Redesigning a nanobody against an actinomycete carrier domain

The target was a carrier domain-containing protein from Actinomycetes, possibly just one domain of it: MMSAQSPEAIIQAHWCDVLGVEEALPEDGFFELGGHSLLAIELLERIESELGIEIPADVLFVEGTLSAVLNAAGKAMAQ

The starting nanobody (VHH) was: QVQLQESGGGLVQAGGSLRLSCAASGRISDDAAMGWFRQAPGKEREFVAAVFLAGGMTYNADSVKGRFTISRDNAKNTVSLQMNSLKPEDTAVYYCAARLSTGSRDGPALYWGQGTQVTVSS

Here is the predicted structure of the unmutated complex.
């Protein structure tokens, strides 16, 4: 329950909470797990607010996976 | 189940315009995201543009920014791609694609149309 975790753990927690799933696998698809356009906006807002970054939202359309979100976040944090 | 049908492809001179349309048959709600990819001969399929239907947010690939505009017609559940200032390198098969909320952990997938040919002559 502690938010002092790694950025990856924070993202995984928001992913699971938004989608209502217990665990997050890298190959999991956002839309396949019940995500949709409004939940996509909510997910990215939560991540961006907590980590202070911007994630390109097209990553969910083009790639759609948790690993793609993690990669995009990693790139945004390195800047 | 959803089926995507593209229309509007064809032959056009460089500098010209075309408008592609993608009609979804089946249930497409504001939950979906829809967009376009293209594939030129011998090249990988590449992203062109997308719209997240509920929010109306749109995204374009850098190679077409300023020339192509994706839009949605709410009344027809149709997504269109307006292509202006066409160049020979825009020649490709253009595919409509959709992200639907499926509730299945079978891996991420785009639903694809059959494709429509766009040929830009010099």
């Amino acid at each position: 329950m502690m938010s002092a975790q790694s950025p990856e753990a924070i993202i995984q927690a928001h992913w699971c909470d938004v989608l209502g799933v217990e665990e997050a696998l890298p190959e999991d698809g956002f839309f396949e797990l019940g995500g949709h356009s409004l939940l996509a906006i909510e997910l990215l807002e939560r991540i961006e607010s907590e980590l202070g970054i911007e994630i390109p939202a097209d990553v969910l359309f083009v790639e759609g996976t948790l690993s793609a979100v993690l990669n995009a976040a990693g790139k945004a944090m390195a800047q | 189940q959803v089926q995507l049908q593209e229309s509007g492809g064809g032959l056009v001179q460089a500098g010209g315009s075309l408008r592609l349309s993608c009609a979804a048959s089946g249930r497409i709600s504001d939950d979906a995201a829809m967009g376009w990819f293209r594939q030129a001969p011998g090249k990988e399929r590449e992203f062109v543009a997308a719209v997240f239907l509920a929010g109306g947010m749109t995204y374009n690939a850098d190679s077409v920014k300023g020339r192509f505009t994706i839009s949605r017609d709410n009344a027809k559940n149709t997504v269109s791609l307006q292509m202006n200032s066409l160049k020979p390198e825009d020649t490709a098969v253009y595919y409509c694609a959709a992200r639907l909320s499926t509730g299945s952990r079978d891996g991420p997938a785009l639903y694809w149309g059959q494709g429509t040919q766009v040929t830009v002559s010099s």

Numbering runs sequentially along each chain, without an antibody scheme. All structures and binding outcomes here are predictions, with no measured affinities behind them.

The site combined a target loop spanning Phe31 to His36, a helix carrying Ser37, Leu38 and Ile41, and another carrying Ala57 and Phe61. Initially, the binder's Ala33, Phe37, Ala50, Phe52 and Arg99 surrounded target Phe61, while CDR1 hydrogen-bonded to target Ser37. Each design was made from the best one so far, called the template.

The first design combined Met57→Trp and Ser101→Pro and was a better predicted binder. Tryptophan lay against target Ile41, as methionine had. Proline exchanged serine's hydrogen bond to the target Gly35 backbone for packing along target Gly34, Gly35 and His36. Either replacement could have been responsible, and both entered the template.

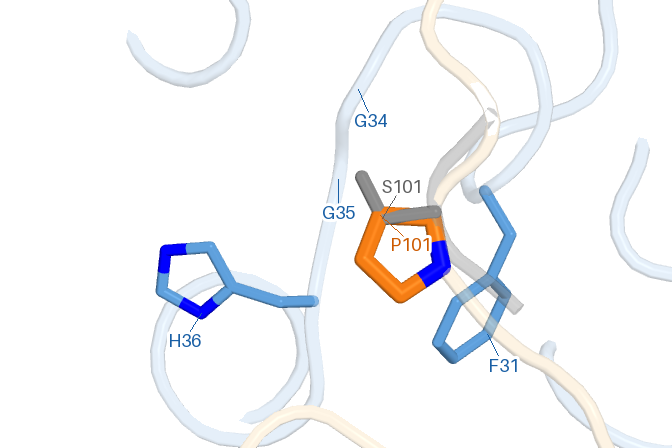
Ser101→Pro beside target Gly34, Gly35 and His36, with the old side chain gray, the new one orange and target residues blue. Here and below, any dashes link polar atoms that lie close in one sampled model; only those that persist from model to model count as bonds in the text.

With Asp31→Ile, Tyr59→Phe and Leu100→Trp, predicted affinity fell. Binder position 31 lost its packing against target His36 and its backbone hydrogen bond with target Ser37, a plausible cause. Phe59 shifted from target Pro56 and Asp58 to Ala57, while the binder's Trp100 stayed peripheral despite its size.

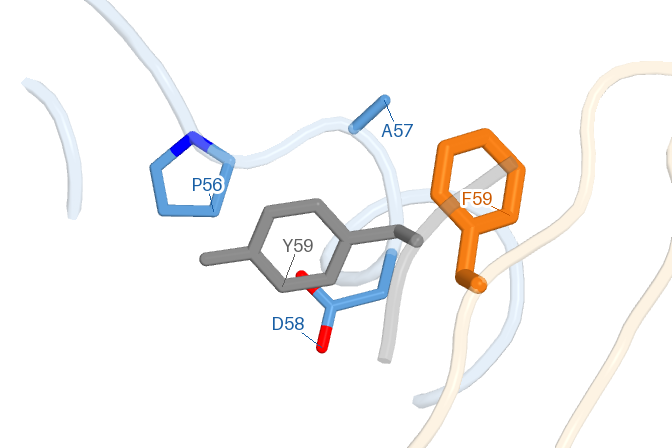
Tyr59→Phe near target Pro56, Ala57 and Asp58.

Ala54→Gly with Arg99→Asn was predicted to be severely damaging, and no reliable complex emerged. Arg99 had packed against target Phe31 and Phe61, paired with target Glu32 and hydrogen-bonded to the target backbone from Phe61 to Glu63. Short, neutral asparagine probably could not do all this, though glycine also removed a methyl group beside target Ser37 and Leu38.

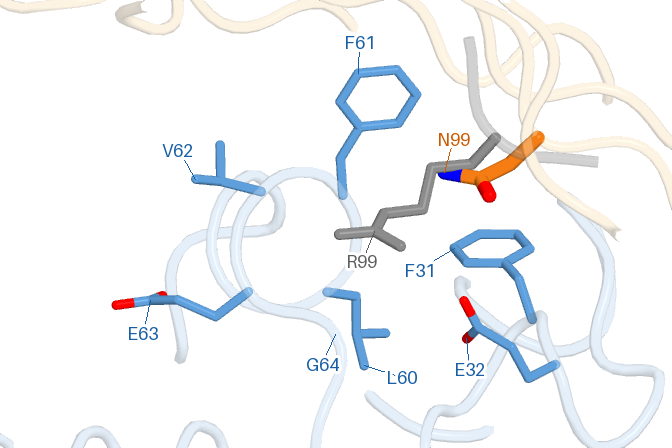
Arg99→Asn among target Phe31, Glu32, Phe61, Val62 and Glu63.

A design carrying Leu53→Phe, Gly55→Ser and Ala97→Gly was predicted to bind more weakly. Position 53 kept its backbone hydrogen bond to target Ser37, and Ser55 gained packing against target Ile41. The cost may have arisen in CDR3, which lost a backbone hydrogen bond with target Glu32 and a salt bridge with target Asp28.

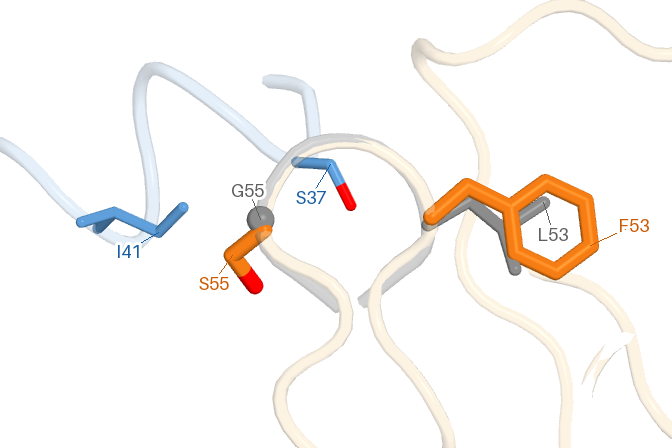
Gly55→Ser and Leu53→Phe near target Ser37 and Ile41.

Gly35→Trp alone gave a far poorer predicted binder, with no dependable placement on the target. This binder glycine had only grazed target Phe61, and an indole there probably crowded the space that ring needed.

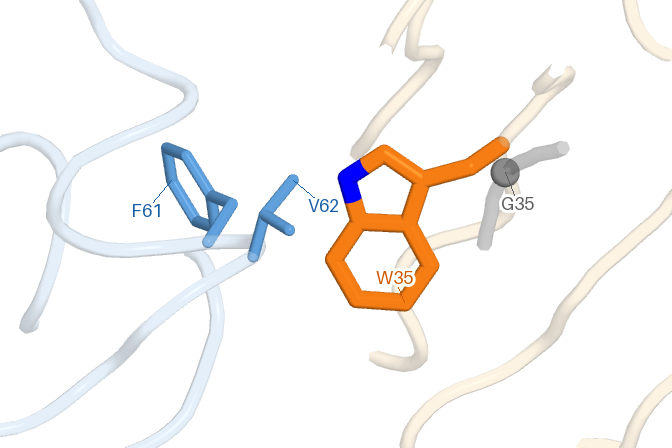
Binder Gly35→Trp beside target Phe61 and Val62.

Predicted affinity fell sharply with Asp30→Tyr, Ala98→Leu and Ala109→Leu. The original residues had just brushed target Ser37, Phe61 and Glu32, respectively. The larger side chains may not have fitted, but the binding geometry was too uncertain to tell.

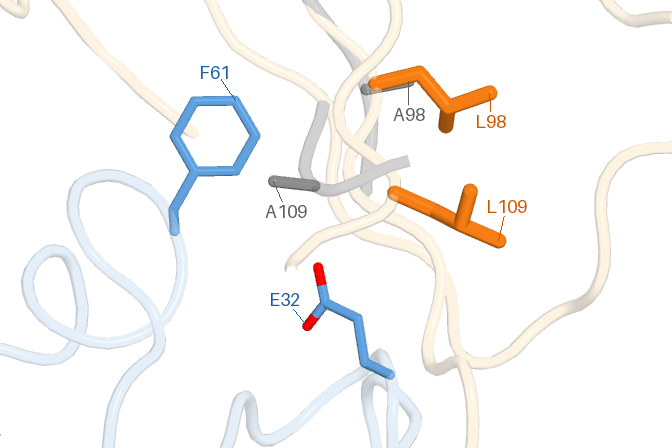
Ala109→Leu and Ala98→Leu overlaid on the template's pose, near target Glu32 and Phe61.

Together, Gly35→Tyr, Phe52→Val and Gly103→Asn were predicted to be very damaging and yielded no convincing complex. Phe52 had bridged the target helices, from Ser37 and Ala40 to Ala57, Leu60 and Phe61, while binder Gly103 had shared a backbone hydrogen bond with target Glu32. Shrinking that bridge and again putting a ring at binder position 35 were both likely liabilities.

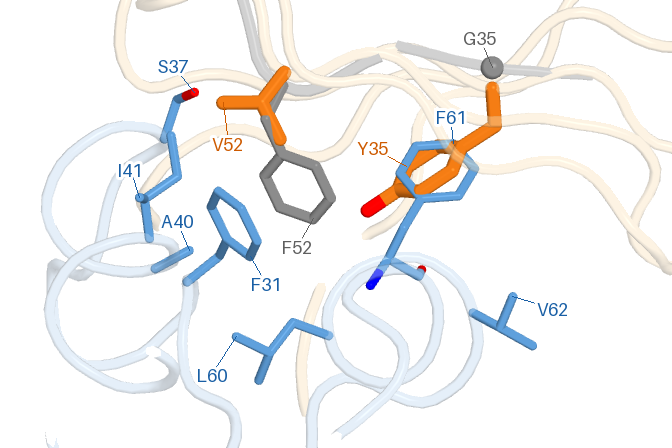
Phe52→Val and Gly35→Tyr overlaid on the template's pose, near target Ser37, Ala40 and Phe61.

Tyr59→Phe with Pro108→Phe was predicted to be tolerated, with essentially no change. Proline had skimmed target Glu32, whereas Phe108 packed against target Phe31, Gly35 and His36 and made a backbone hydrogen bond with that Phe31. However, binder Phe47 and Ala50 lost contact with target Phe61, perhaps cancelling the gain. The template stayed as it was.

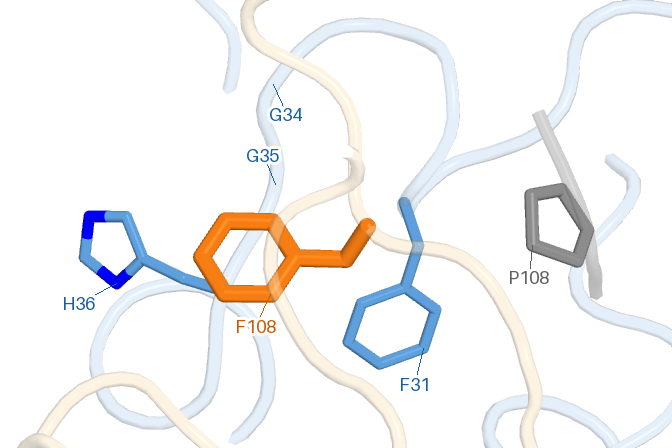
Pro108→Phe near target Phe31, Gly35 and His36, with the old binder overlaid on the new pose.

The reversions Trp57→Met and Pro101→Ser, plus Gly107→Ala, left predicted affinity about level. Methionine still met target Ile41, serine hydrogen-bonded to the target backbone at Gly34 and Gly35, and binder position 107 remained marginal. Tryptophan and proline therefore seemed dispensable in this combination, although the template kept them.

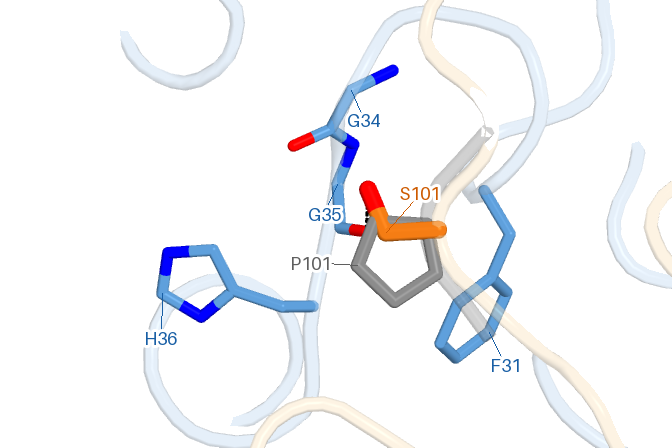
Pro101→Ser beside target Gly34, Gly35 and His36.

Leu110→His on its own was predicted to be advantageous. Leucine had rested against target Phe61, whereas histidine hydrogen-bonded to its backbone, and binder Arg99 gained a hydrogen bond to the target Leu60 backbone. Carbonyls near a helix end often lack partners, which may explain why a donor suited this spot. His110 was carried forward.

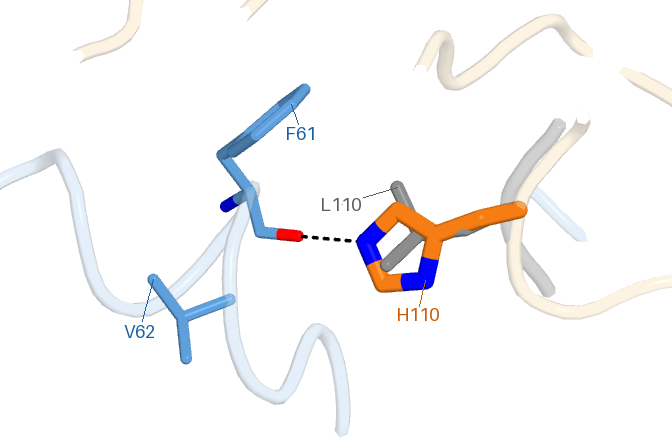
Leu110→His beside target Phe61 and Val62.

The design with Ala32→Gly, Pro101→Thr and Arg105→Ser was predicted to bind far more weakly and could not be placed reliably. In the template, Ala32's backbone had bonded to target Ser37, Pro101 had lined the target loop, and Arg105 had paired with target Asp28. Losing that charge while loosening the binder's loops may have been too much.

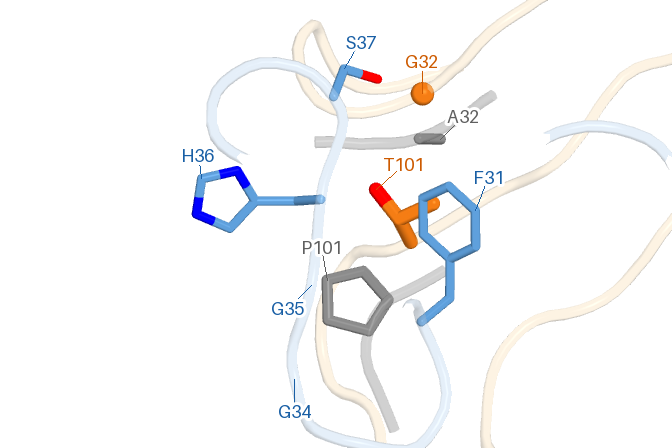
Pro101→Thr and Ala32→Gly near target Gly35, His36 and Ser37.

With Ala50→Leu, Gly55→Leu and Tyr59→Trp, predicted affinity rose. Leu50 kept hold of target Phe61 and added target Asp58. Leu55 covered target Leu38 and Ile41, where glycine had offered almost nothing. Trp59 extended tyrosine's footprint to target Glu54 and Pro56 and hydrogen-bonded to target Asp58. Burying more nonpolar surface probably helped, and the replacements joined the template as a group.

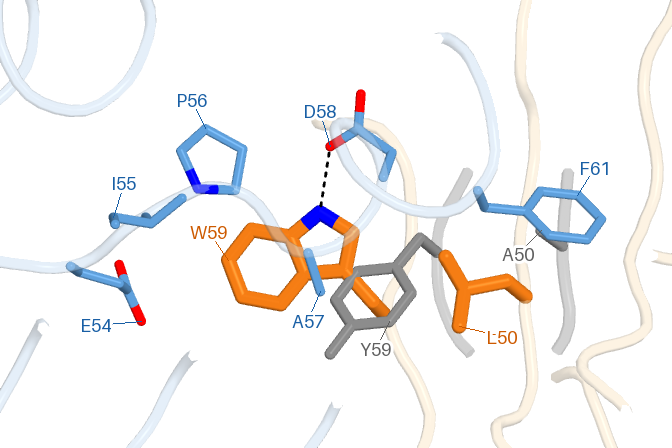
Tyr59→Trp and Ala50→Leu near target Glu54, Pro56, Asp58 and Phe61.

Ser29→Asp, Trp57→Lys and Ser104→Asn made a much poorer predicted binder. Lysine still touched target Ile41 and formed a salt bridge with target Glu45, but gave up tryptophan's contact with target Ala57. Binder position 104 lost its backbone hydrogen bond with target Glu32, and position 29 stayed off the interface. Possibly the new ion pair could not repay the cost of placing a charge beside a nonpolar patch.

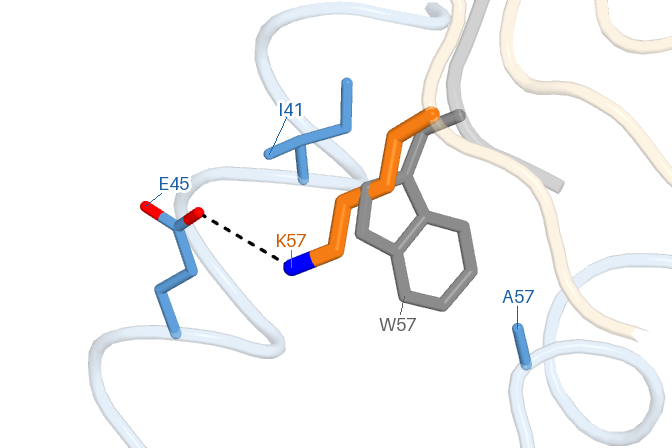
Trp57→Lys near target Ile41, Glu45 and Ala57.

Thr102→Tyr alone was predicted to be damaging. Threonine's backbone hydrogen bond with target Phe31 gave way to a glancing contact, suggesting that the loop had shifted. Binder Phe47 also left target Phe61 and Val62, and binder Trp59 stopped packing against target Asp58.

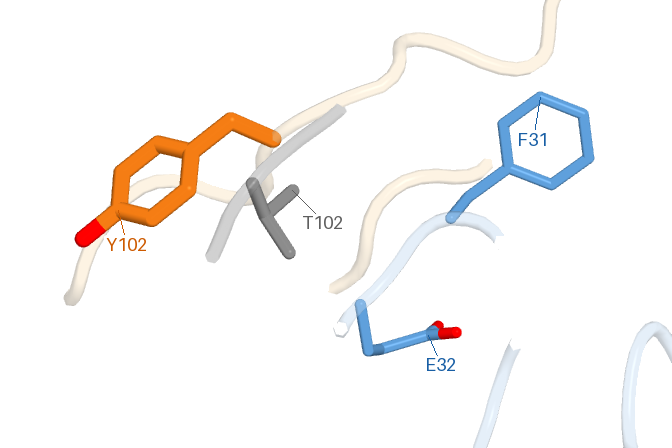
Thr102→Tyr beside target Phe31 and Glu32.

When Thr102→Tyr came with Gly56→Asp and Ser104→Asp, the design was predicted to bind more tightly and became the template. This time Tyr102 kept the backbone bond with target Phe31, and binder Asp30 gained one to target Ser37. Neither new aspartate contacted the target steadily, and position 104 lost its bond with target Glu32. The losses at binder Phe47 and Trp59 also recurred, so the contacts did not fully explain the gain.

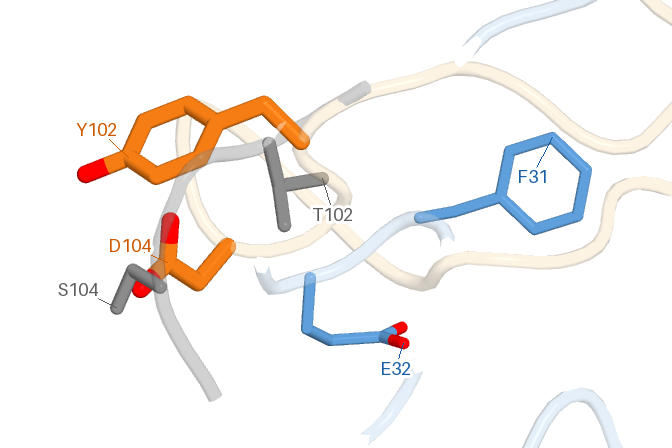
Thr102→Tyr and Ser104→Asp near target Phe31 and Glu32.

Leu50→Ile, Phe52→Leu and Leu53→Asp lowered predicted affinity steeply, leaving no trustworthy pose. Leu50 had covered target Ala57, Asp58 and Phe61, the binder's Phe52 had spanned both helices, and its Leu53 backbone had bonded to target Ser37. Reshaping this snug region while adding a charge probably disrupted the fit.

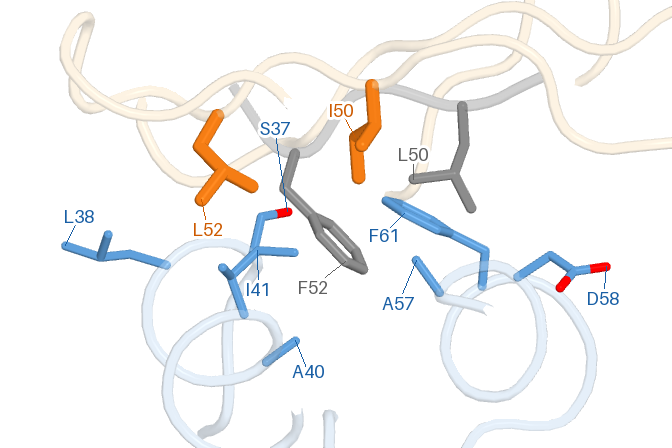
Phe52→Leu and Leu50→Ile among target Ser37, Ile41, Ala57 and Phe61.

The best design overall carried Ala50→Leu, Gly55→Leu, Gly56→Asp, Met57→Trp, Tyr59→Trp, Ser101→Pro, Thr102→Tyr, Ser104→Asp and Leu110→His. It was a far better predicted binder than the start, with a confidently modelled interface.

Its sequence was: QVQLQESGGGLVQAGGSLRLSCAASGRISDDAAMGWFRQAPGKEREFVALVFLALDWTWNADSVKGRFTISRDNAKNTVSLQMNSLKPEDTAVYYCAARLPYGDRDGPAHYWGQGTQVTVSS

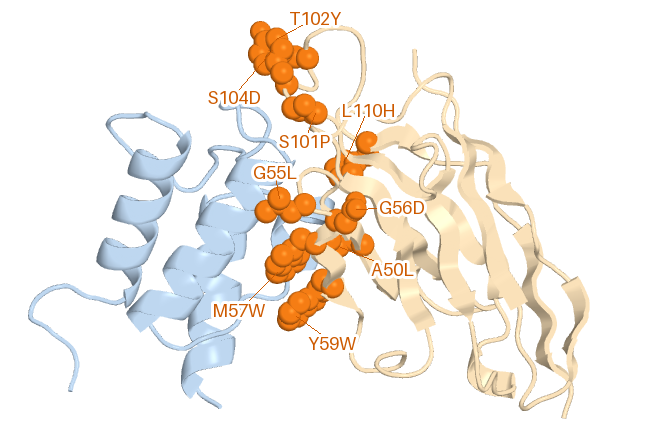
The final complex, with the target pale blue, the binder pale orange and side chains that differ from the start as orange spheres.

Against this target, the predictions favored enclosing target Phe61 with the binder's Ala33, Phe37, Leu50 and Ala97, while donors at Arg99 and His110 reached its backbone. Arginine also supplied the length and charge to pair with target Glu32. They favored large nonpolar CDR2 side chains (Leu50, Phe52, Leu55, Trp57 and Trp59) over target Leu38, Ile41 and Ala57, though none was tested alone and methionine also served at binder position 57. Backbone hydrogen bonds to target Ser37 and Phe31 completed the interface.

The predictions disfavored a large ring in place of binder Gly35, and Tyr102 without its accompanying replacements. Less certainly, because other changes came along, they argued against shrinking binder Phe52 or Arg99, or putting lysine at binder position 57.